# Design review of a minibinder against an antibiotic biosynthesis monooxygenase

The target is an antibiotic biosynthesis monooxygenase from Actinomycetes bacterium, or possibly one domain of it.

Target sequence: MSPPMIIIAGTISFDPAKREALETGFAAMQAETLQEAGCGSYEIYNSRTEAGTVLIFEKWESEEALAAHMVSPHMAAFGGVMGAIGITGIDINKYSGATEGPLR

Starting binder sequence: SLRIVEILVRISPEGEMEIKEVKPPDAPESLLERVEEMLRDLKAEFPKLKFVFPIIPFRFGGNPAKASIQLIPKPDGTVEAEVLVVIREN

This is the structural model for those sequences.
Amino acid sequence: MSPPMIIIAGTISFDPAKREALETGFAAMQAETLQEAGCGSYEIYNSRTEAGTVLIFEKWESEEALAAHMVSPHMAAFGGVMGAIGITGIDINKYSGATEGPLR
Amino acid sequence: SLRIVEILVRISPEGEMEIKEVKPPDAPESLLERVEEMLRDLKAEFPKLKFVFPIIPFRFGGNPAKASIQLIPKPDGTVEAEVLVVIREN
Repeated sequence: MSPPMIIIAGTISFDPAKREALETGFAAMQAETLQEAGCGSYEIYNSRTEAGTVLIFEKWESEEALAAHMVSPHMAAFGGVMGAIGITGIDINKYSGATEGPLR
Repeated sequence: SLRIVEILVRISPEGEMEIKEVKPPDAPESLLERVEEMLRDLKAEFPKLKFVFPIIPFRFGGNPAKASIQLIPKPDGTVEAEVLVVIREN
């Protein structure tokens, strides 16, 4: 039986003119993050209706795995990207204690 | 092994700091003092308080550590600092 999963989900808002810079910086962070122990998913998705908004969605196997990610060099590098872009909003939450399984 | 401490600090519009939560609650007082120092340094060097989450390396009790800091401005003019401290022991 697997321990409860941690989901990180929410939105990042930015000037739509800066989309390519955001996506390039995220891809670099994603490439490193997907190699981390305990990372199950790590991706952003474009909002269909808001050009300057993406949804980030992450799955982590443990608090320890998430904590190591949060202090990693690639997380710091992505923080620099967001600072250079001038992110206009962040609304990201942690959901703990979930049991993952098929919808049915 | 990793020692993980989560600290929530509320910063008033006047700049007063109040530690609102510490997890685990028995985190050393000296660690809390170090976090307050980091927040003062961040405010002094980066007057923009929104959407900044620097990662600050330091040492605690002879162990390497890092702090991840997220500053969340609130509509009433307060700022919440969500601080994650990770200490590598052994």

All structures here are computer models, and all effects on binding are predicted from them rather than measured.

1. Mutating binder phenylalanine 53 to histidine lowers predicted affinity. Phe53 sits in a loop and rests against target Met75 and Met82, whereas histidine only grazes Met75. The smaller, more polar ring probably suits these greasy side chains less well, and a new hydrogen bond from binder Ser68 to the backbone of target Met70 does not compensate.

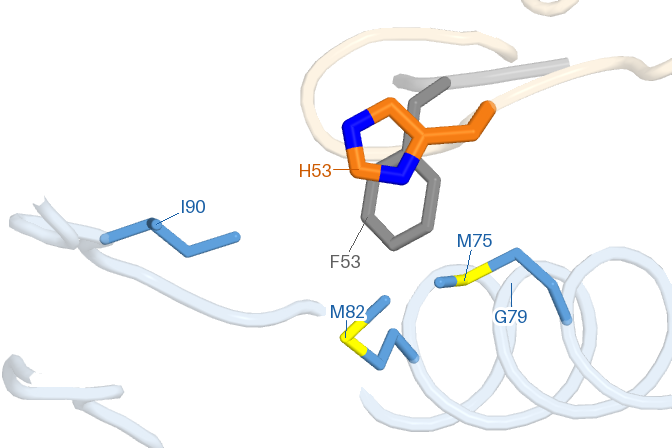
Phenylalanine 53 to histidine, with the old side chain in gray, the new one in orange, and target Met75, Gly79, Met82 and Ile90 in blue. Only one of the repeated predictions is pictured each time, with dashes for its possible hydrogen bonds; the text follows the consensus of the predictions, so the two can differ.

2. With leucine 84 changed to serine, the binder is predicted to bind far worse. Leu84, on strand 5, lies against target Ala67 and Met70, and the variant cannot be placed reliably on the target. A small hydroxyl side chain likely removes nonpolar surface that this patch needs.

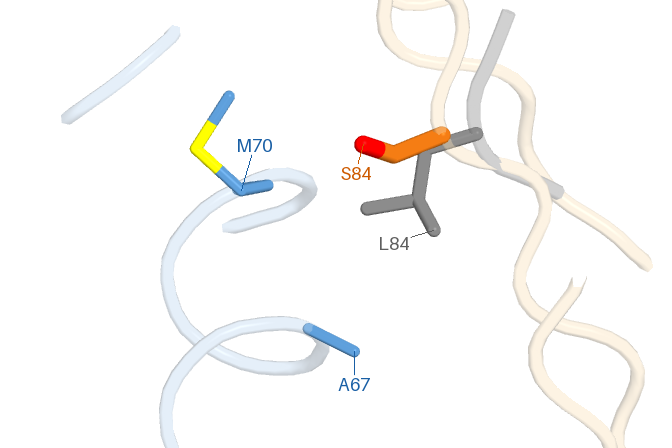
Leucine 84 to serine, beside target Ala67 and Met70.

3. Serine 68 to asparagine, together with leucine 84 to glutamate, gives a large predicted loss. Binder Ser68, on strand 4, starts out only brushing target Met70 and Val71, and the variant has no dependable binding position. A charge in the nonpolar patch around binder Leu84 is a plausible cause, though this pair cannot separate the two effects.

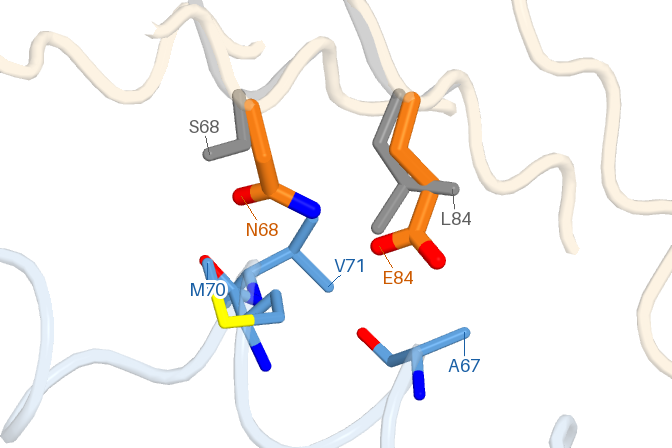
Leucine 84 to glutamate and serine 68 to asparagine, overlaid on the earlier design's pose near target Ala67, Met70 and Val71.

4. Changing valine 86 to phenylalanine makes the modelled interface deteriorate sharply. Binder Val86, on strand 5, fits against Ala67 and Val71 on a target helix, but with phenylalanine the docking becomes uncertain. Both residues are hydrophobic, so the likely problem is too little room for the ring.

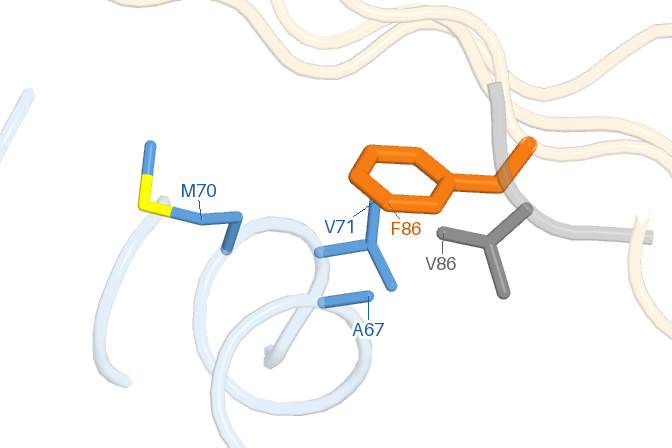
Valine 86 to phenylalanine, with target Ala67, Met70 and Val71.

5. The combination of phenylalanine 51 to isoleucine and serine 68 to isoleucine is expected to hurt badly. Phe51, in a binder loop, lies along target Ile87, Thr88, Gly89 and Ile90, and the variant yields no trustworthy arrangement to compare. Losing the broad ring may matter, but so may the added bulk at binder position 68.

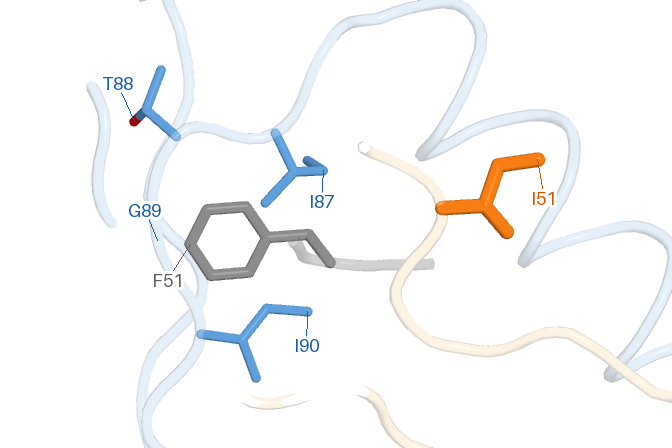
Phenylalanine 51 to isoleucine, overlaid on the earlier design's pose beside target Ile87, Thr88, Gly89 and Ile90.

6. When leucine 84 to glutamate is made alone, predicted affinity falls steeply. The contacts with target Ala67 and Met70 again give way to an uncertain placement, probably because a carboxylate is costly to bury there. This mutation is enough to produce a loss like that of variant 3.

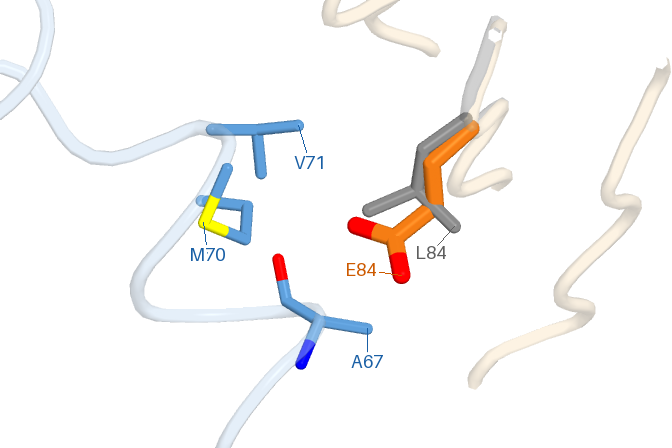
Leucine 84 to glutamate, overlaid on the earlier design's pose near target Ala67, Met70 and Val71.

7. Phenylalanine 53 to tryptophan leaves predicted affinity about the same. The larger ring keeps target Met75 and Met82 and also reaches target Met70 and Ile90, while binder Ser68 gains its hydrogen bond to the target backbone. The site seems to have room for a bigger aromatic without rewarding it. The starting sequence remains the best design so far.

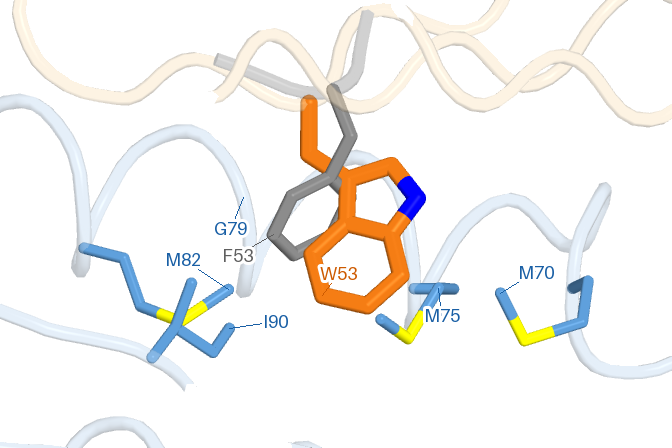
Phenylalanine 53 to tryptophan, among target Met70, Met75, Gly79, Met82 and Ile90.

8. Mutating binder glutamine 70 to methionine brings a large predicted gain. This strand 4 residue only skims target Ile90, both before and after. Elsewhere, binder Phe53 trades target Met75 for Ile90, and binder Ser68 hydrogen-bonds to the backbone of the target's own Met70. That bond also appears in variants 1 and 7, so it is unlikely to explain the gain alone. Replacing a polar amide with a nonpolar side chain may help the hydrophobic cluster around target Ile90 settle. This becomes the best design so far, and the next variants build on it.

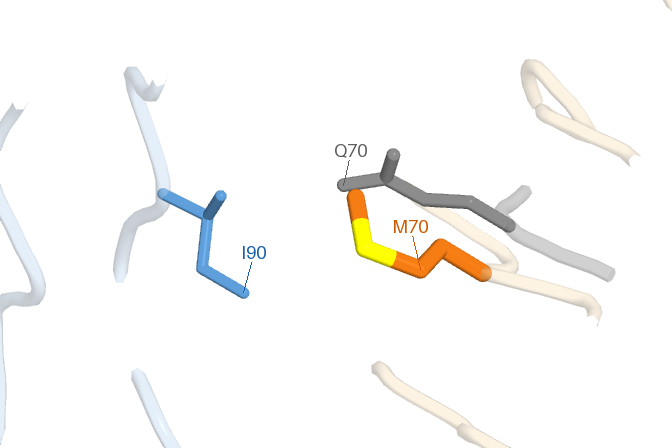
Binder glutamine 70 to methionine, beside target Ile90.

9. Shortening glutamate 6 to aspartate is expected to hurt. In the best design so far, Glu6 on strand 1 forms a salt bridge with target Lys94, despite lying near the like-charged target Glu63. Aspartate keeps the charge but makes no lasting contact, which suggests that reach matters. The binder loop also rearranges: Phe51 leaves target Thr88 and Gly89 for Met82, and Phe53 leaves target Ile90 for Met75.

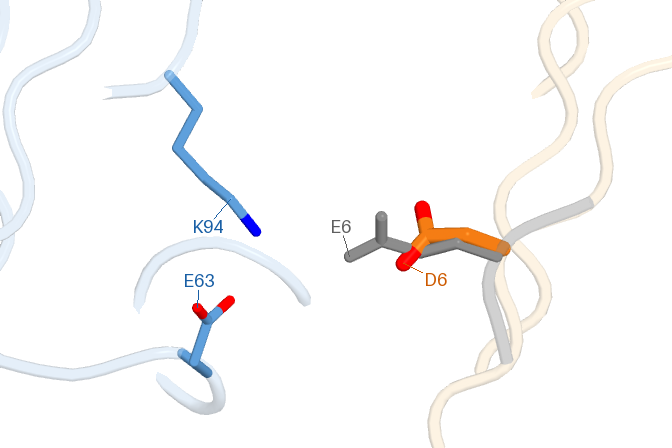
Glutamate 6 to aspartate, with target Glu63 and Lys94.

10. A variant changing lysine 48 to proline is predicted to bind worse. Neither residue at this loop position holds a contact with the target. However, binder Phe51 loses target Thr88 and Gly89, and binder Phe53 moves from target Ile90 to target Met70 and Met75. Proline restricts the backbone and may alter how the loop presents its rings.

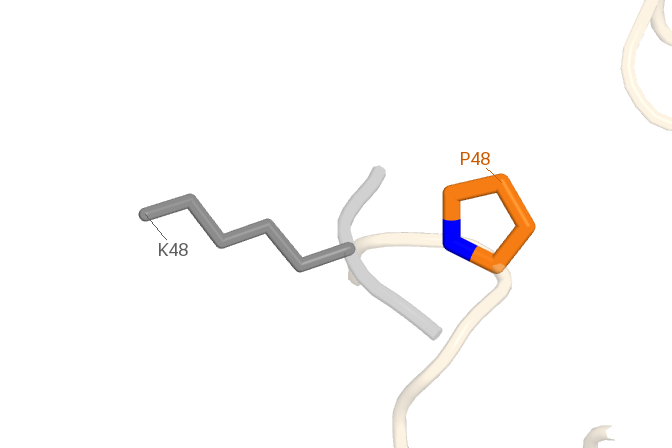
Lysine 48 to proline, with the old binder overlaid on the new pose and no target residue near enough to draw.

11. Pairing isoleucine 4 to lysine with serine 68 to asparagine sends predicted affinity sharply down. Binder Ile4, on strand 1, rests on target Glu64 and Ala67. Lysine keeps Ala67 and forms a salt bridge with target Glu63, but sits near the positive target Lys94. Binder Glu6 loses its bridge to Lys94, and binder Leu84 loses target Ala67. Since Asn68 preserves the hydrogen bond to the target backbone, the lysine is the likelier cause, though it is not tested alone.

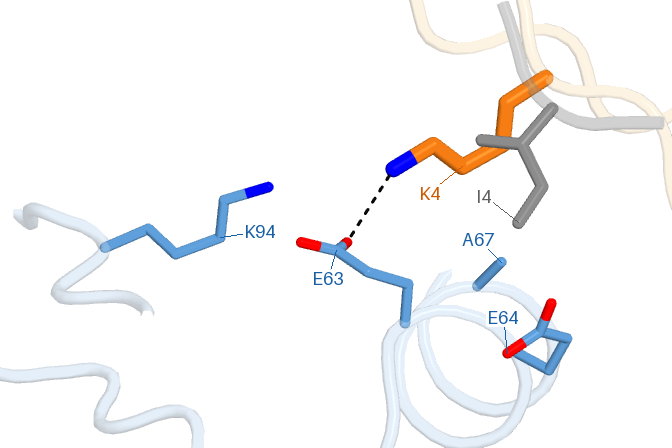
Isoleucine 4 to lysine, among target Glu63, Glu64, Ala67 and Lys94.

12. Leucine 84 to valine makes little predicted difference and is not kept. Valine gives up target Ala67 and only grazes target Met70, which binder Ser68 now leans against. Set beside the serine and glutamate results, this suggests that nonpolar character matters more at position 84 than leucine's full length.

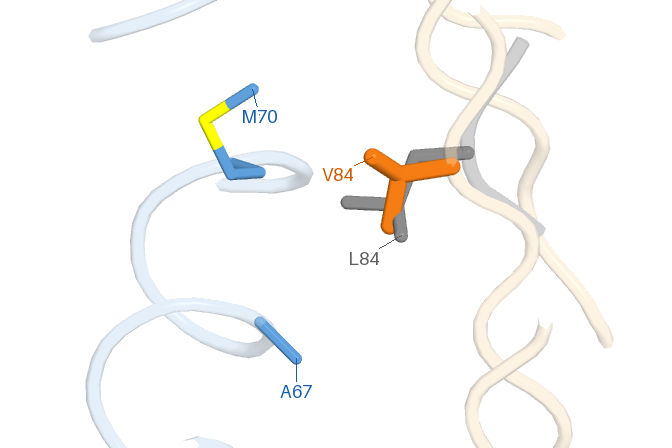
Leucine 84 to valine, beside target Ala67 and Met70.

13. Phenylalanine 53 to histidine, now in the binder carrying Met70, produces a large predicted loss. Here Phe53 contacts target Gly79, Met82 and Ile90, while histidine meets only Met75. Binder Phe51 also slips from target Thr88 and Gly89 toward Met82. The penalty exceeds that in variant 1, perhaps because there is now a better-organized cluster to disrupt.

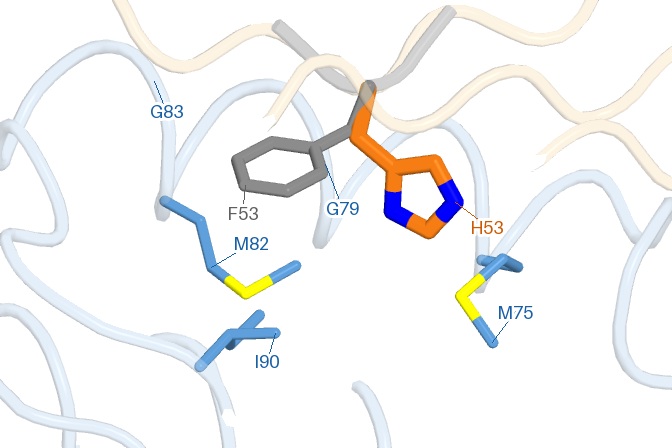
Phenylalanine 53 to histidine, with target Met75, Gly79, Met82, Gly83 and Ile90.

14. With leucine 2 to methionine and leucine 49 to serine, the modelled interface improves. On binder strand 1, Leu2 touches target Glu64, and the longer, flexible methionine also reaches target Ala68. Loop position 49 has no persistent target contact in either form. The added packing is a reasonable explanation, but neither mutation is isolated. Both are carried forward in the new best design so far.

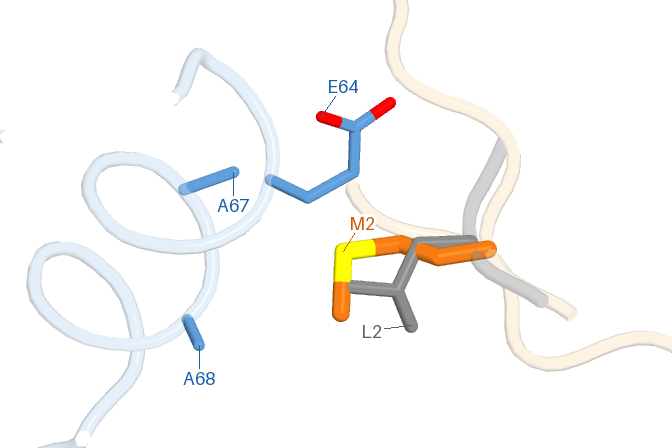
Leucine 2 to methionine, near target Glu64, Ala67 and Ala68.

15. Methionine 17 to proline plus phenylalanine 46 to tyrosine leaves predicted binding essentially level, and neither is kept. These binder positions, on strand 2 and in a loop respectively, do not steadily engage the target before or after.

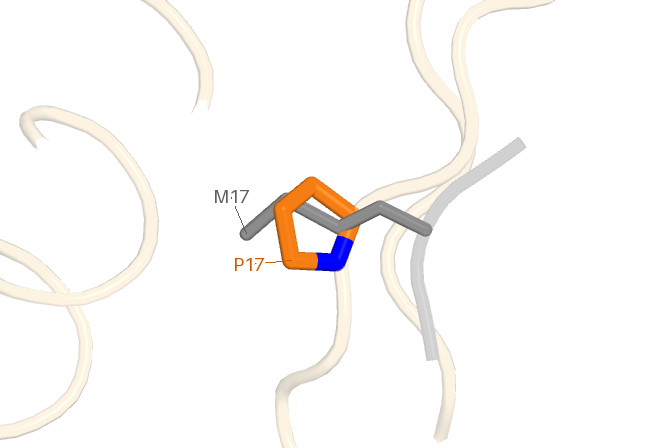
Methionine 17 to proline, with no target residue near enough to draw.

16. Changing lysine 66 to tryptophan is expected to hurt greatly. Binder Lys66, on strand 4, lies against target Val71 and hydrogen-bonds to its backbone. Tryptophan does neither and merely brushes target Met70. The binder shifts, with Phe51 losing target Thr88 and Gly89 and Phe53 losing target Ile90. Lysine's slim chain and polar tip may help hold the binder in register.

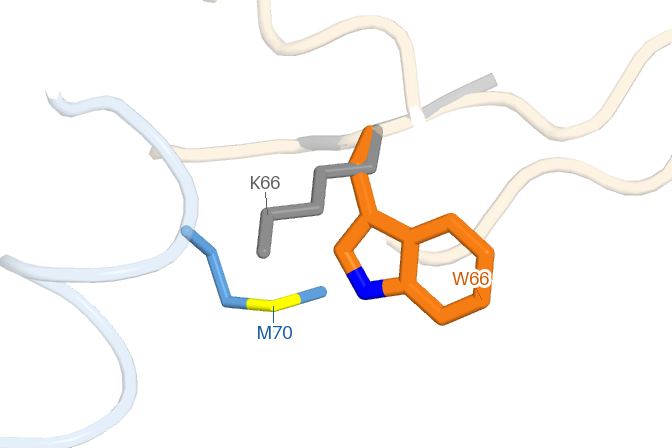
Lysine 66 to tryptophan near target Met70, with the old binder overlaid on the new pose.

17. After mutation of methionine 2 to histidine, predicted affinity falls. The contacts with target Glu64 and Ala68 disappear, and histidine makes no stable replacement. This supports a useful role for a flexible, nonpolar side chain here.

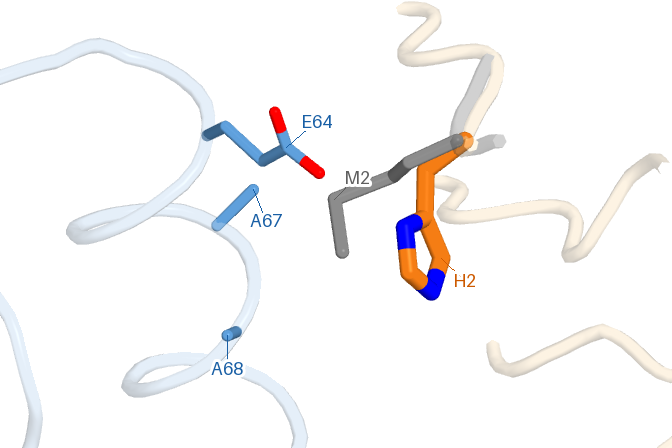
Methionine 2 to histidine, near target Glu64, Ala67 and Ala68.

18. The variant combining isoleucine 4 to methionine with glutamate 6 to proline is predicted to bind far worse. Binder Met4 retains target Glu63 and Ala67 but loses Glu64, and Pro6 cannot form the salt bridge to target Lys94. The binder's loop rings rearrange as in variant 9. Proline also lacks the backbone hydrogen used in strand pairing and may distort strand 1, although either mutation could contribute.

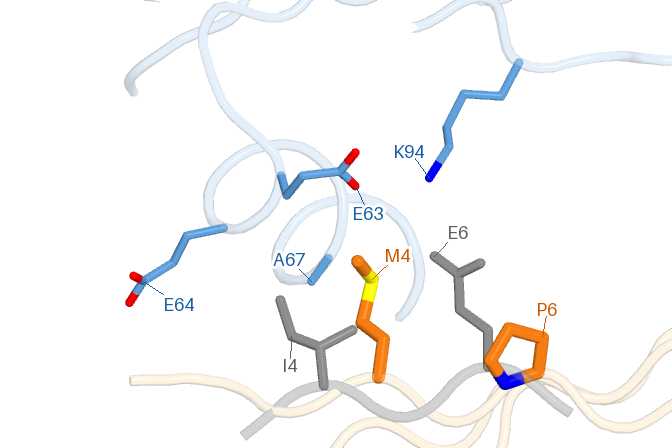
Isoleucine 4 to methionine and glutamate 6 to proline, with target Glu63, Glu64, Ala67 and Lys94.

19. Phenylalanine 46 to tyrosine, joined by arginine 59 to threonine, has no appreciable predicted effect, and the pair is not kept. Neither the binder's loop position 46 nor position 59 on strand 3 makes a lasting target contact, with the old residues or the new.

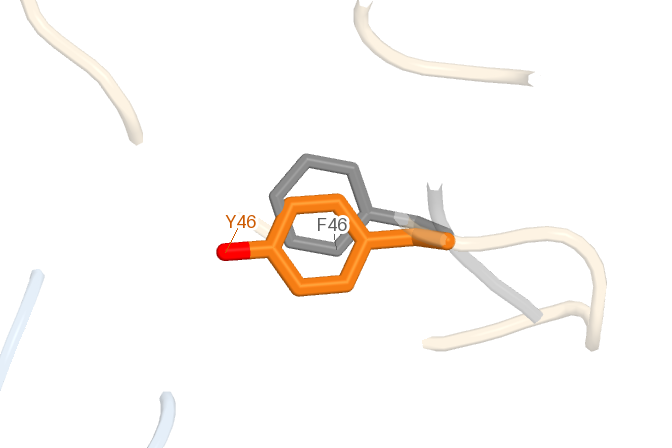
Phenylalanine 46 to tyrosine, with no target residue near enough to draw.

The best design overall is variant 14, which carries leucine 2 to methionine, leucine 49 to serine and glutamine 70 to methionine. It is predicted to bind far better than the start, and its interface is modelled with confidence.

Final binder sequence: SMRIVEILVRISPEGEMEIKEVKPPDAPESLLERVEEMLRDLKAEFPKSKFVFPIIPFRFGGNPAKASIMLIPKPDGTVEAEVLVVIREN

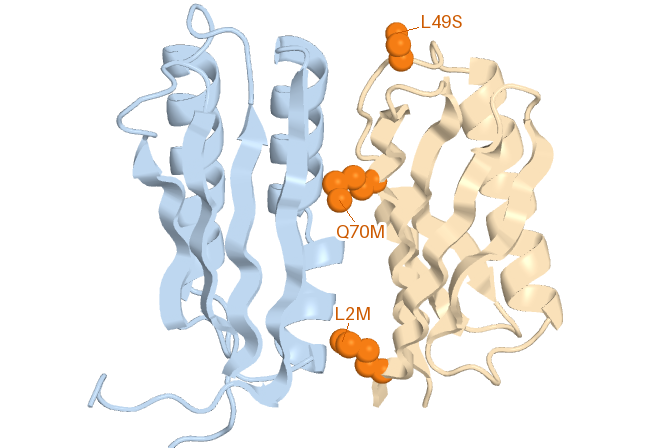
The final complex, with the target in pale blue, the binder in pale orange and the side chains that differ from the start as orange spheres.

On this target, the predictions favor a largely hydrophobic binding face, especially around target Ile90. Binder Phe51 lies along target Ile87 to Ile90, binder Phe53 covers target Gly79, Met82 and Ile90, and binder Met70 and Ile72 also meet Ile90 in the final model. Methionine is strongly preferred to glutamine at binder position 70, and position 53 suits a large hydrophobic ring, either phenylalanine or tryptophan.

Along the target helices, the models favor nonpolar side chains of moderate size. Binder Met2 and Ile4 cover target Glu63, Glu64, Ala67 and Ala68, while leucine or valine at 84 and valine at 86 face the patch formed by target Ala67, Met70 and Val71. Binder Ile55, which is never varied, contacts target Val71, Met75 and Ala76. Polar contacts complete the interface: binder Lys66 and Ser68 hydrogen-bond to the target backbone, and binder Glu6 has the length to reach target Lys94.

The predictions argue against serine or glutamate at binder position 84, bulky rings at 66 or 86, histidine at 2 or 53, a shorter acid at 6, and proline at 48, even though that position has no steady contact of its own. Lysine or methionine at 4, proline at 6, isoleucine at 51 and replacements for Ser68 are also doubtful, but only on the evidence of paired mutations.